Editing a minibinder against a bacterial DUF1857 family protein

Target, a DUF1857 family protein: MKNSPLEFEHIVQVNDPLDRIGISLRRSELWEGLLLRARQPDRFNDALVCKSSEIVDNCFERRTEAGDQVFEETVTLKPEESIITKSSWKVNADSNHAESLTQIEEPEPNFLFVRFRYKRDIPAGPSGVDIAQYLKSAYVQLDSEAISKIRMMVEQRGLLNN

Starting minibinder: MLRRLIRRLFRVIIVFFDYPYPGASDDDPLKQLMYRLLEYPSPLERADRPWTPEEQERVNDLIDEVEAEMDRRRRRRRRRR

The predicted pose of the binder on its target:
Amino acid sequence: MKNSPLEFEHIVQVNDPLDRIGISLRRSELWEGLLLRARQPDRFNDALVCKSSEIVDNCFERRTEAGDQVFEETVTLKPEESIITKSSWKVNADSNHAESLTQIEEPEPNFLFVRFRYKRDIPAGPSGVDIAQYLKSAYVQLDSEAISKIRMMVEQRGLLNN
Amino acid sequence: MLRRLIRRLFRVIIVFFDYPYPGASDDDPLKQLMYRLLEYPSPLERADRPWTPEEQERVNDLIDEVEAEMDRRRRRRRRRR
């Protein structure tokens, strides 16, 4: 089966400007949540087991286990701006690469969004199945859920401190 | 019921396709389980026909099998130390 490239991005709105009762996240609070997800992705997906090194020069290594597969990933940070994750592995002497970008965007003050970008190869699926569309749907759903979880954690902390 | 099942589905989809399981041989049990799971239409792709209760049960059983197989592989890797 032939592999094909996937390049995909989507945007999740973090603050709801129509919800005047809800707490708006500060950029620093959103960053802390996204960094937590990057350092401990198994807190957001329990099918993974992860260990991260210490951060040195805004970079760290992450070892991710998915079943019997082990991945070494390099995570590069621009604090309160972006997180870039690069993964590589070998299959039958061929090098394979995947990367992702998580980018905070603030077009107007306190109007926060997160852009997610993915680049990787995917196999052709069984006849009649569009794996690329399935995977895009999974990215959108799980990234949106991660933002909701981060928002909940911040709101719970805000309720305790107000 | 359905939101939790969809969340579980997409989590295993991400694990399988974000990591190099697709490069495994065609007789790999995890690959076979994942391809059986993919024969059910995505709930987001087929909004006009949601899964029947029977389909939901079958999908849940397949996800249980995928998760169990991944856990067994993790345990085997640990024992090889």
């Amino acid at each position: 089966m032939k592999n094909s490239p996937l390049e995909f991005e989507h945007i999740v709105q973090v603050n709801d400007p129509l919800d005047r009762i809800g707490i708006s996240l500060r950029r620093s609070e959103l960053w802390e949540g996204l960094l937590l997800r990057a350092r401990q992705p198994d807190r957001f997906n329990d099918a993974l087991v992860c260990k991260s090194s210490e951060i040195v020069d805004n970079c760290f290594e992450r070892r991710t286990e998915a079943g019997d597969q082990v991945f070494e990933e390099t995570v590069t940070l621009k604090p309160e701006e972006s997180i870039i994750t690069k993964s590589s592995w070998k299959v039958n002497a061929d090098s394979n690469h995947a990367e992702s970008l998580t980018q905070i965007e603030e077009p107007e003050p306190n109007f926060l969004f997160v852009r997610f970008r993915y680049k990787r190869d995917i196999p052709a699926g069984p006849s009649g199945v569009d794996i690329a569309q399935y995977l895009k749907s999974a990215y959108v759903q799980l990234d949106s859920e991660a933002i909701s979880k981060i928002r909940m954690m911040v709101e719970q902390r805000g309720l305790l401190n107000n | 019921m359905l939101r939790r099942l969809i969340r579980r589905l997409f989590r295993v989809i991400i694990v399988f396709f974000d990591y190099p399981y697709p490069g495994a041989s065609d007789d790999d049990p995890l690959k076979q389980l994942m391809y059986r799971l993919l024969e059910y239409p995505s709930p987001l792709e087929r909004a006009d026909r949601p899964w029947t209760p029977e389909e939901q049960e079958r999908v849940n059983d397949l996800i249980d099998e995928v998760e169990a197989e991944m856990d067994r592989r993790r345990r085997r890797r640990r024992r090889r130390r």

All structures here are predicted, and every effect on binding is judged from those models rather than measured.

1. The first mutant combines L9F and I14Y, both in the binder's first helix, and its predicted binding is weaker than the starting design's. At the start, Leu9 only grazes the target's Tyr134, while Ile14 nestles against Ala138, Tyr139 and Leu142 on a target helix. The mutant has no reliably placed complex, so its contacts can't be read. A large, polar-tipped tyrosine may not fit where isoleucine does, but this pair can't separate the edits. The starting design remains the current lead.

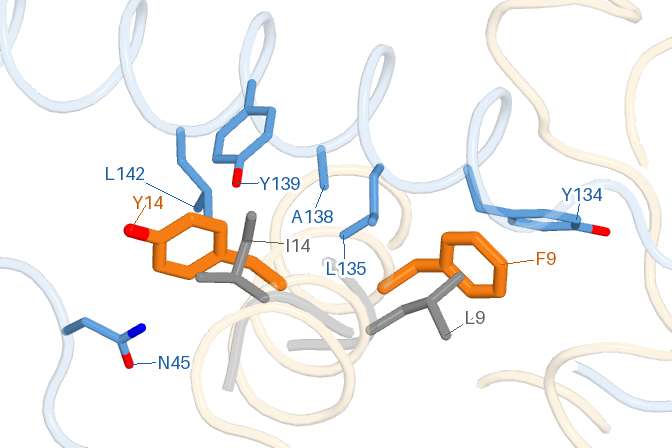
I14Y and L9F near the target's Tyr134, Ala138, Tyr139 and Leu142, with old side chains in gray, new ones in orange and target residues in blue. These views use one predicted model apiece and draw its polar contacts as dashes; the description keeps to bonds found in a majority of the models.

2. With L9G, L44V and M70E together, predicted binding is much weaker. In the current lead, Leu9 brushes the target's Tyr134, the loop residue Leu44 rests on Ser137, and Met70 in the third helix lies over Ala66 and Gly67. Again the model settles on no trustworthy arrangement. Glycine can loosen a helix, and glutamate would bring negative charge near the target's Glu65 and Asp68. Either could hurt, though neither is tested alone, and all three edits are dropped.

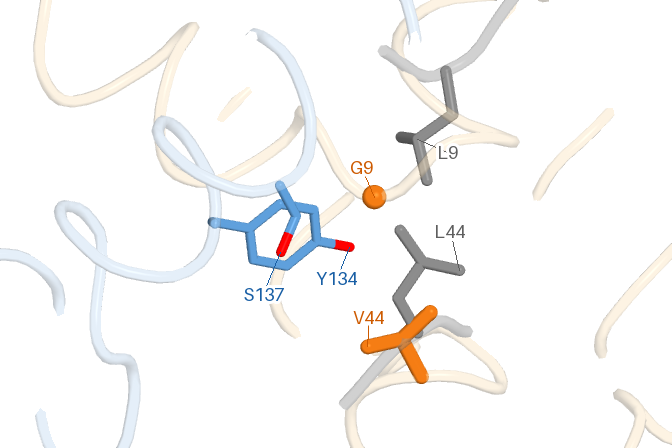
L44V and L9G beside the target's Tyr134 and Ser137, with the mutant laid onto the earlier design's pose.

3. Next come D18E, Y19L and R73Q, which leave predicted binding weaker. The binder's Asp18 forms a salt bridge with the target's Arg120 and a hydrogen bond with Tyr139. Its neighbor Tyr19 leans on Leu48 and Phe71, and Arg73 in the third helix pairs with Asp68. The edits lengthen an acid, remove a ring and neutralize a charge, each a plausible cost. The mutant's placement is too uncertain to show which matters, and the current lead stays.

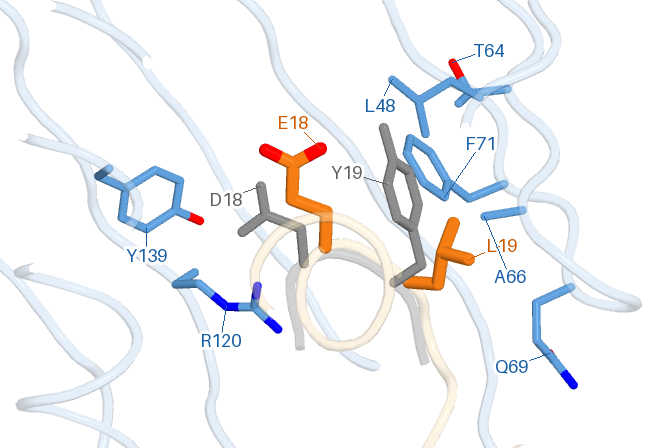
Y19L and D18E among the target's Leu48, Phe71, Arg120 and Tyr139.

4. Predicted binding gets stronger with F10Y, P20Y and S42A. In the first helix, Tyr10 covers the same target residues as Phe10 did: Tyr134, Ser137, Ala138, Gln141 and Leu142. The loop residue Ala42 touches Tyr134, as the serine did. The clearest change is at position 20, where proline lay against Trp89 and tyrosine instead reaches Ala66 and Gly67, hydrogen-bonding to the Gly67 backbone. The binder's Pro22 takes over at Trp89, and its Tyr21 moves from Gln69 to Pro123, while Asp18 loses a backbone hydrogen bond to Arg120. This rearrangement may explain the gain, but no single edit can claim it. The mutant becomes the current lead.

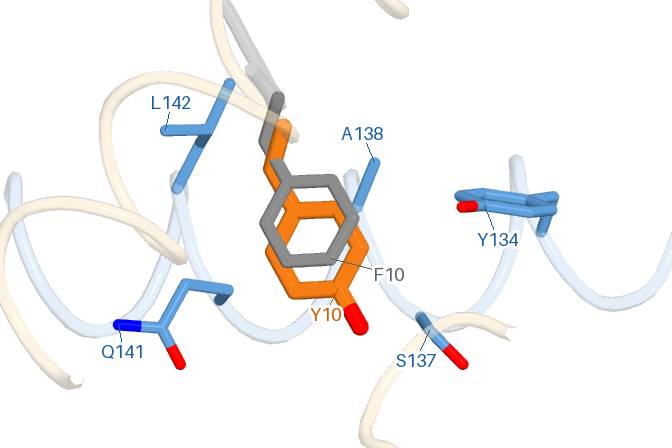
F10Y against the target's Tyr134, Ser137, Ala138, Gln141 and Leu142.

5. A mutant carrying F17W, P22V and L44M leaves predicted binding about the same. In the first helix, Trp17 preserves the phenylalanine's contacts with the target's Pro123, Ile131 and Leu135, along with its backbone hydrogen bond to Arg120. Val22 meets Phe71 and Trp89 as proline does and adds Gln69. Met44 gives up the leucine's faint touch on Ser137. The larger ring and the valine seem tolerated, although gains and losses could be canceling. None of the edits is kept.

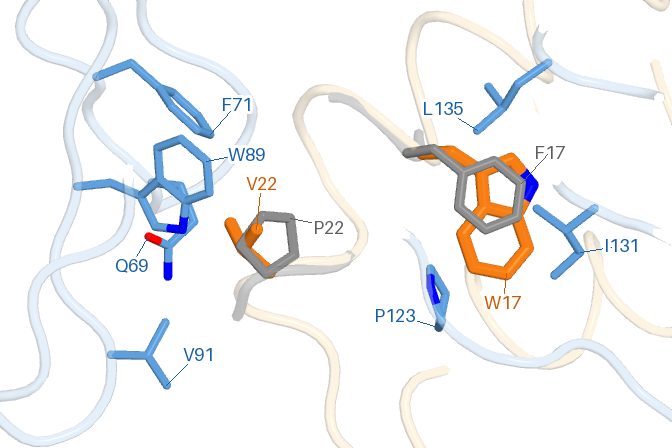
F17W and P22V with the target's Phe71, Trp89, Pro123, Ile131 and Leu135.

6. L9F returns on its own, and predicted binding is stronger. Both leucine and phenylalanine sit against the target's Tyr134, but an aromatic ring may offer the tyrosine a broader face. Elsewhere, the binder's Arg11 gains a salt bridge to Asp46, while Tyr10 leaves Tyr134 and Asp18 loses its hydrogen bond to Tyr139. The result points to I14Y as the likely problem in the first mutant, though the surrounding sequence has changed since then. Phe9 joins the current lead.

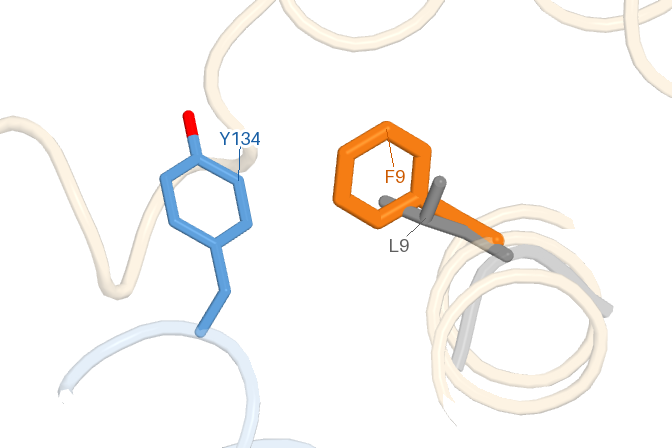
L9F beside the target's Tyr134.

7. The single edit F17L makes predicted binding much weaker. The binder's Phe17 spans the target's Pro123, on a loop, and Ile131 and Leu135, on a helix. Leucine retains the backbone hydrogen bond to Arg120 but reaches only Leu135 of that nonpolar group. Being hydrophobic is apparently not enough: the site seems to need the breadth of a ring, which tryptophan also supplied. Phe17 stays.

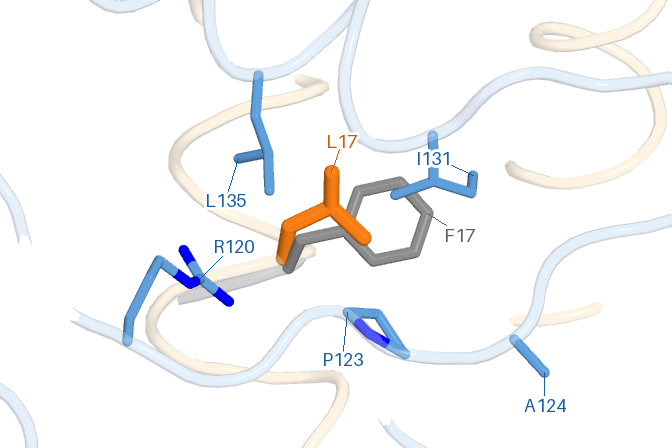
F17L among the target's Arg120, Pro123, Ile131 and Leu135.

8. Under P22G, predicted binding weakens sharply. The binder's Pro22, at the far end of the first helix, rests on the indole ring of the target's Trp89. Glycine loses that contact and merely skims Val91, and the return of the hydrogen bond from Asp18 to Tyr139 doesn't make up for it. Since valine held on to Trp89 with no evident penalty, the position probably needs a side chain more than it needs proline's rigidity. The edit is discarded.

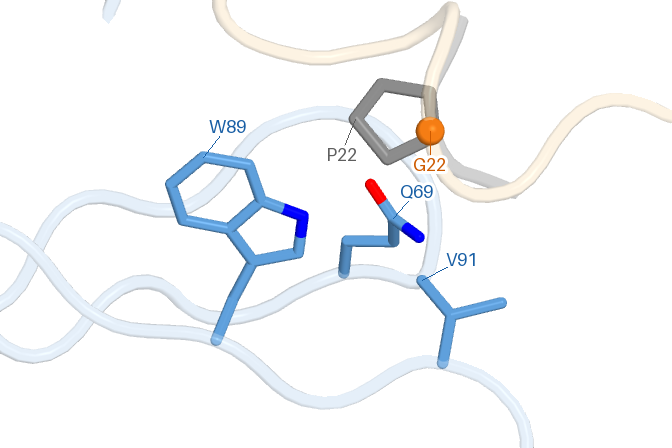
P22G near the target's Gln69, Trp89 and Val91.

9. E45D shortens an acidic side chain in a binder loop, and predicted binding is essentially unchanged. Glu45 lies along the target's Tyr134 and hydrogen-bonds to Ser137. Aspartate keeps the bond to Ser137 and exchanges the Tyr134 contact for a hydrogen bond to Gln133. The binder's Ile13 also slips off Tyr134, while Asp18 regains Tyr139. These trades appear to balance, and the current lead keeps Glu45.

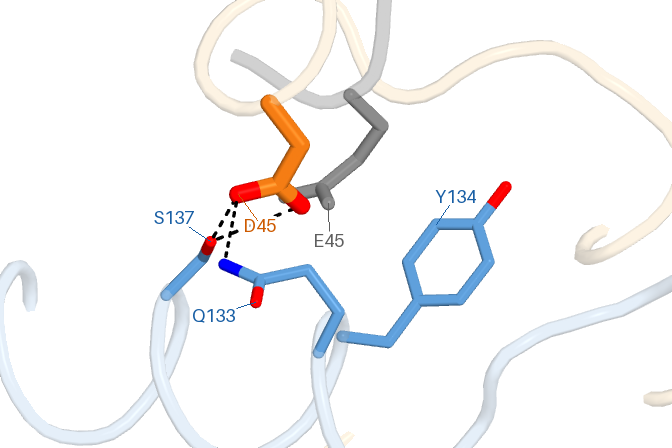
E45D next to the target's Gln133, Tyr134 and Ser137.

10. Y10N gives far weaker predicted binding. In the current lead, the ring of Tyr10 lies across Ser137, Ala138 and Gln141 on the target's helix. With asparagine there, no dependable complex emerges, so the new contacts are unknown. A short, polar amide presumably can't cover the surface that phenylalanine and tyrosine both do, and it is also a poorer helix former. Tyr10 is retained.

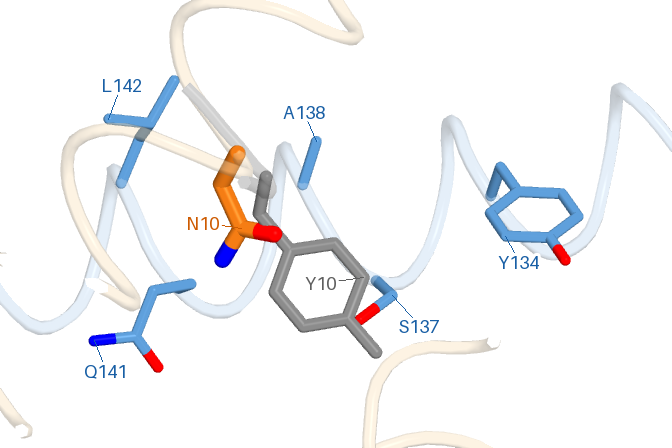
Y10N facing the target's Ser137, Ala138 and Gln141.

11. Pairing R11A with E45V weakens predicted binding. The binder's Arg11, in the first helix, lies against the target's Asn45 and forms a salt bridge with Asp46, whereas alanine makes only glancing contact with Asn45 and Leu142. The binder's Val45 touches Gln133 and Tyr134 and makes a backbone hydrogen bond to Gln133, but loses the bond to Ser137 that both glutamate and aspartate made. Each edit removes a polar interaction, so either or both could be responsible. Neither is carried forward.

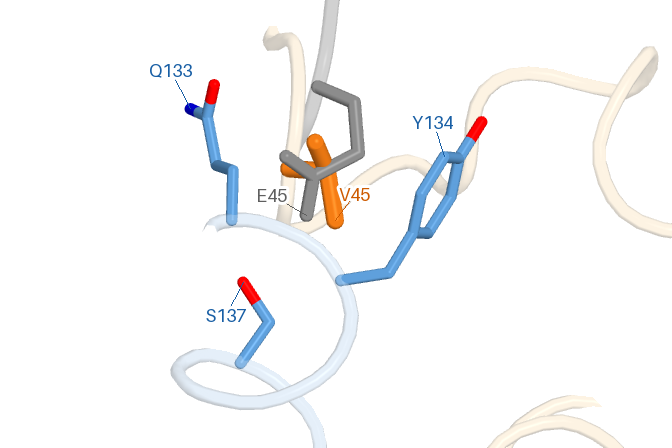
E45V alongside the target's Gln133, Tyr134 and Ser137.

12. In the second helix, Y35M leads to much weaker predicted binding. The binder's Tyr35 lies over Gly125 and Pro126 in a target loop and hydrogen-bonds to the backbone of Ala124. Methionine holds on to Pro126 alone. Tyrosine likely suits this loop because a flat ring stacks well against glycine and proline while the hydroxyl can bond to exposed backbone. This edit removes both features, so their shares are unknown. The current lead is unchanged.

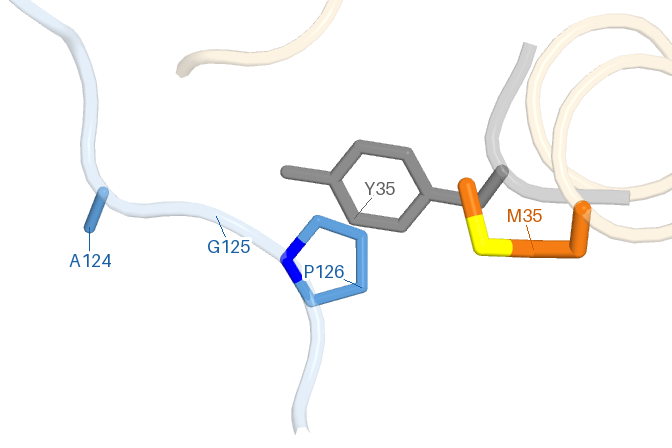
Y35M at the target's Ala124, Gly125 and Pro126.

13. With Y10T, predicted binding is again far weaker. The binder's Thr10 still touches the target's Ala138 and Gln141 and even adds a hydrogen bond to Gln141, but it loses the tyrosine's contact with Ser137. Taken with the asparagine result, this suggests that the position depends on broad aromatic coverage, which a new hydrogen bond can't replace. Tyr10 stays in place.

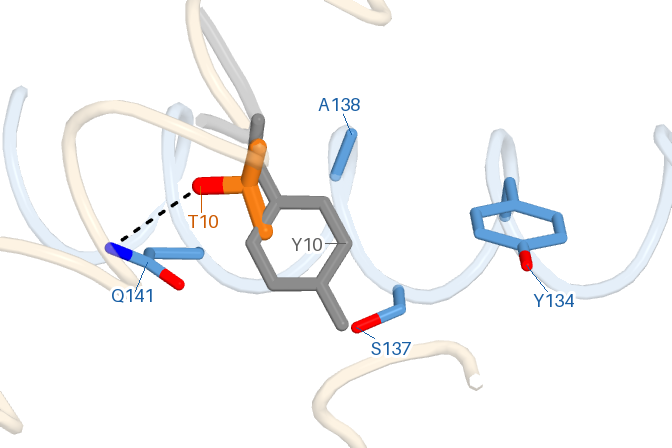
Y10T against the target's Ser137, Ala138 and Gln141.

14. P22H and R77A together make predicted binding stronger. Where the binder's Pro22 rested on Trp89, histidine contacts both Phe71 and Trp89 on the target's strands and hydrogen-bonds to Trp89. A small polar ring seems well matched to these aromatic neighbors. In the third helix, Ala77 only brushes Gly67, giving up the arginine's salt bridge to Glu65 but also ending its close approach to the positively charged Arg63. The binder's Asp18 bonds to Tyr139 again. Better packing, less repulsion or both could account for the gain, and both edits enter the current lead.

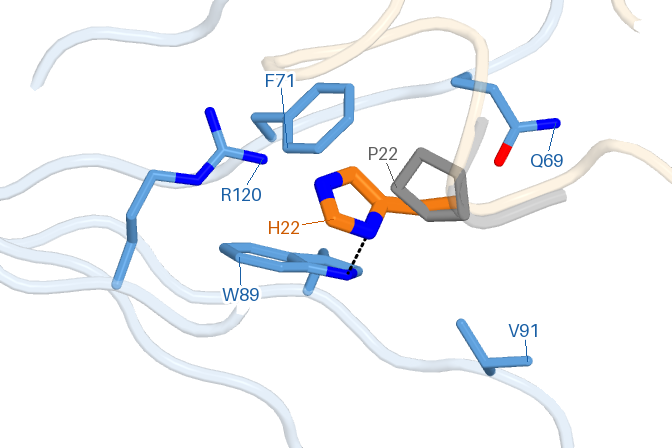
P22H with the target's Phe71 and Trp89 and nearby Gln69, Val91 and Arg120.

15. F17V produces a large drop in predicted binding. Like leucine, valine keeps the backbone hydrogen bond to the target's Arg120 and the contact with Leu135, but falls short of Pro123 and Ile131. The binder's His22 also loses its hydrogen bond to Trp89, and new contacts with Leu135 and Val49 from other binder residues don't compensate. The repeated pattern supports the inference that position 17 needs a large ring. The edit is not kept.

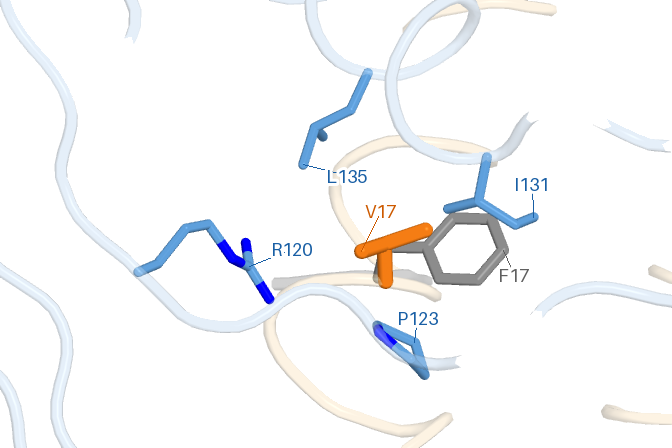
F17V among the target's Arg120, Pro123, Ile131 and Leu135.

The best design overall is mutant 14, which carries L9F, F10Y, P20Y, P22H, S42A and R77A. Its modelled interface is confident, and its predicted binding is much stronger than the starting design's.

Final minibinder: MLRRLIRRFYRVIIVFFDYYYHGASDDDPLKQLMYRLLEYPAPLERADRPWTPEEQERVNDLIDEVEAEMDRRRRRARRRR

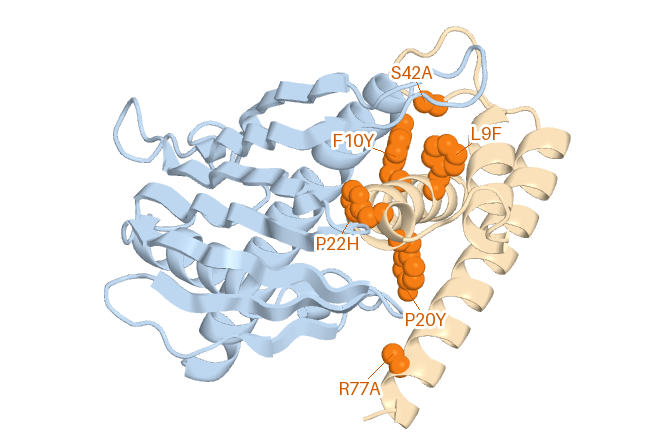
The whole final complex, with the target in pale blue, the binder in pale orange and side chains that differ from the start as orange spheres.

The predictions favor a binder whose first helix presents a series of rings to the target. Position 10 wants phenylalanine or tyrosine across the target's Ser137, Ala138 and Gln141. Position 17 wants phenylalanine, or possibly tryptophan, to bridge Pro123, Ile131 and Leu135. Phenylalanine is preferred over leucine at position 9, beside Tyr134, and position 22 needs a side chain that reaches Trp89. From the second helix, Tyr35 is favored against the loop around Pro126.

Other preferences are less certain because they come from combined edits. The best model has the binder's His22 at Trp89, Tyr20 at Gly67 and Ala77 in place of an arginine near Arg63. It also keeps Ile14 against Ala138, Tyr139 and Leu142, Tyr19 against Leu48 and Phe71, and Asp18 paired with Arg120. Either acid serves at binder position 45, near Ser137.

The predictions argue most clearly against small polar residues at position 10, leucine or valine at 17, glycine at 22 and methionine at 35. More tentatively, they discourage tyrosine at 14 and the combined loss of Arg11 and Glu45.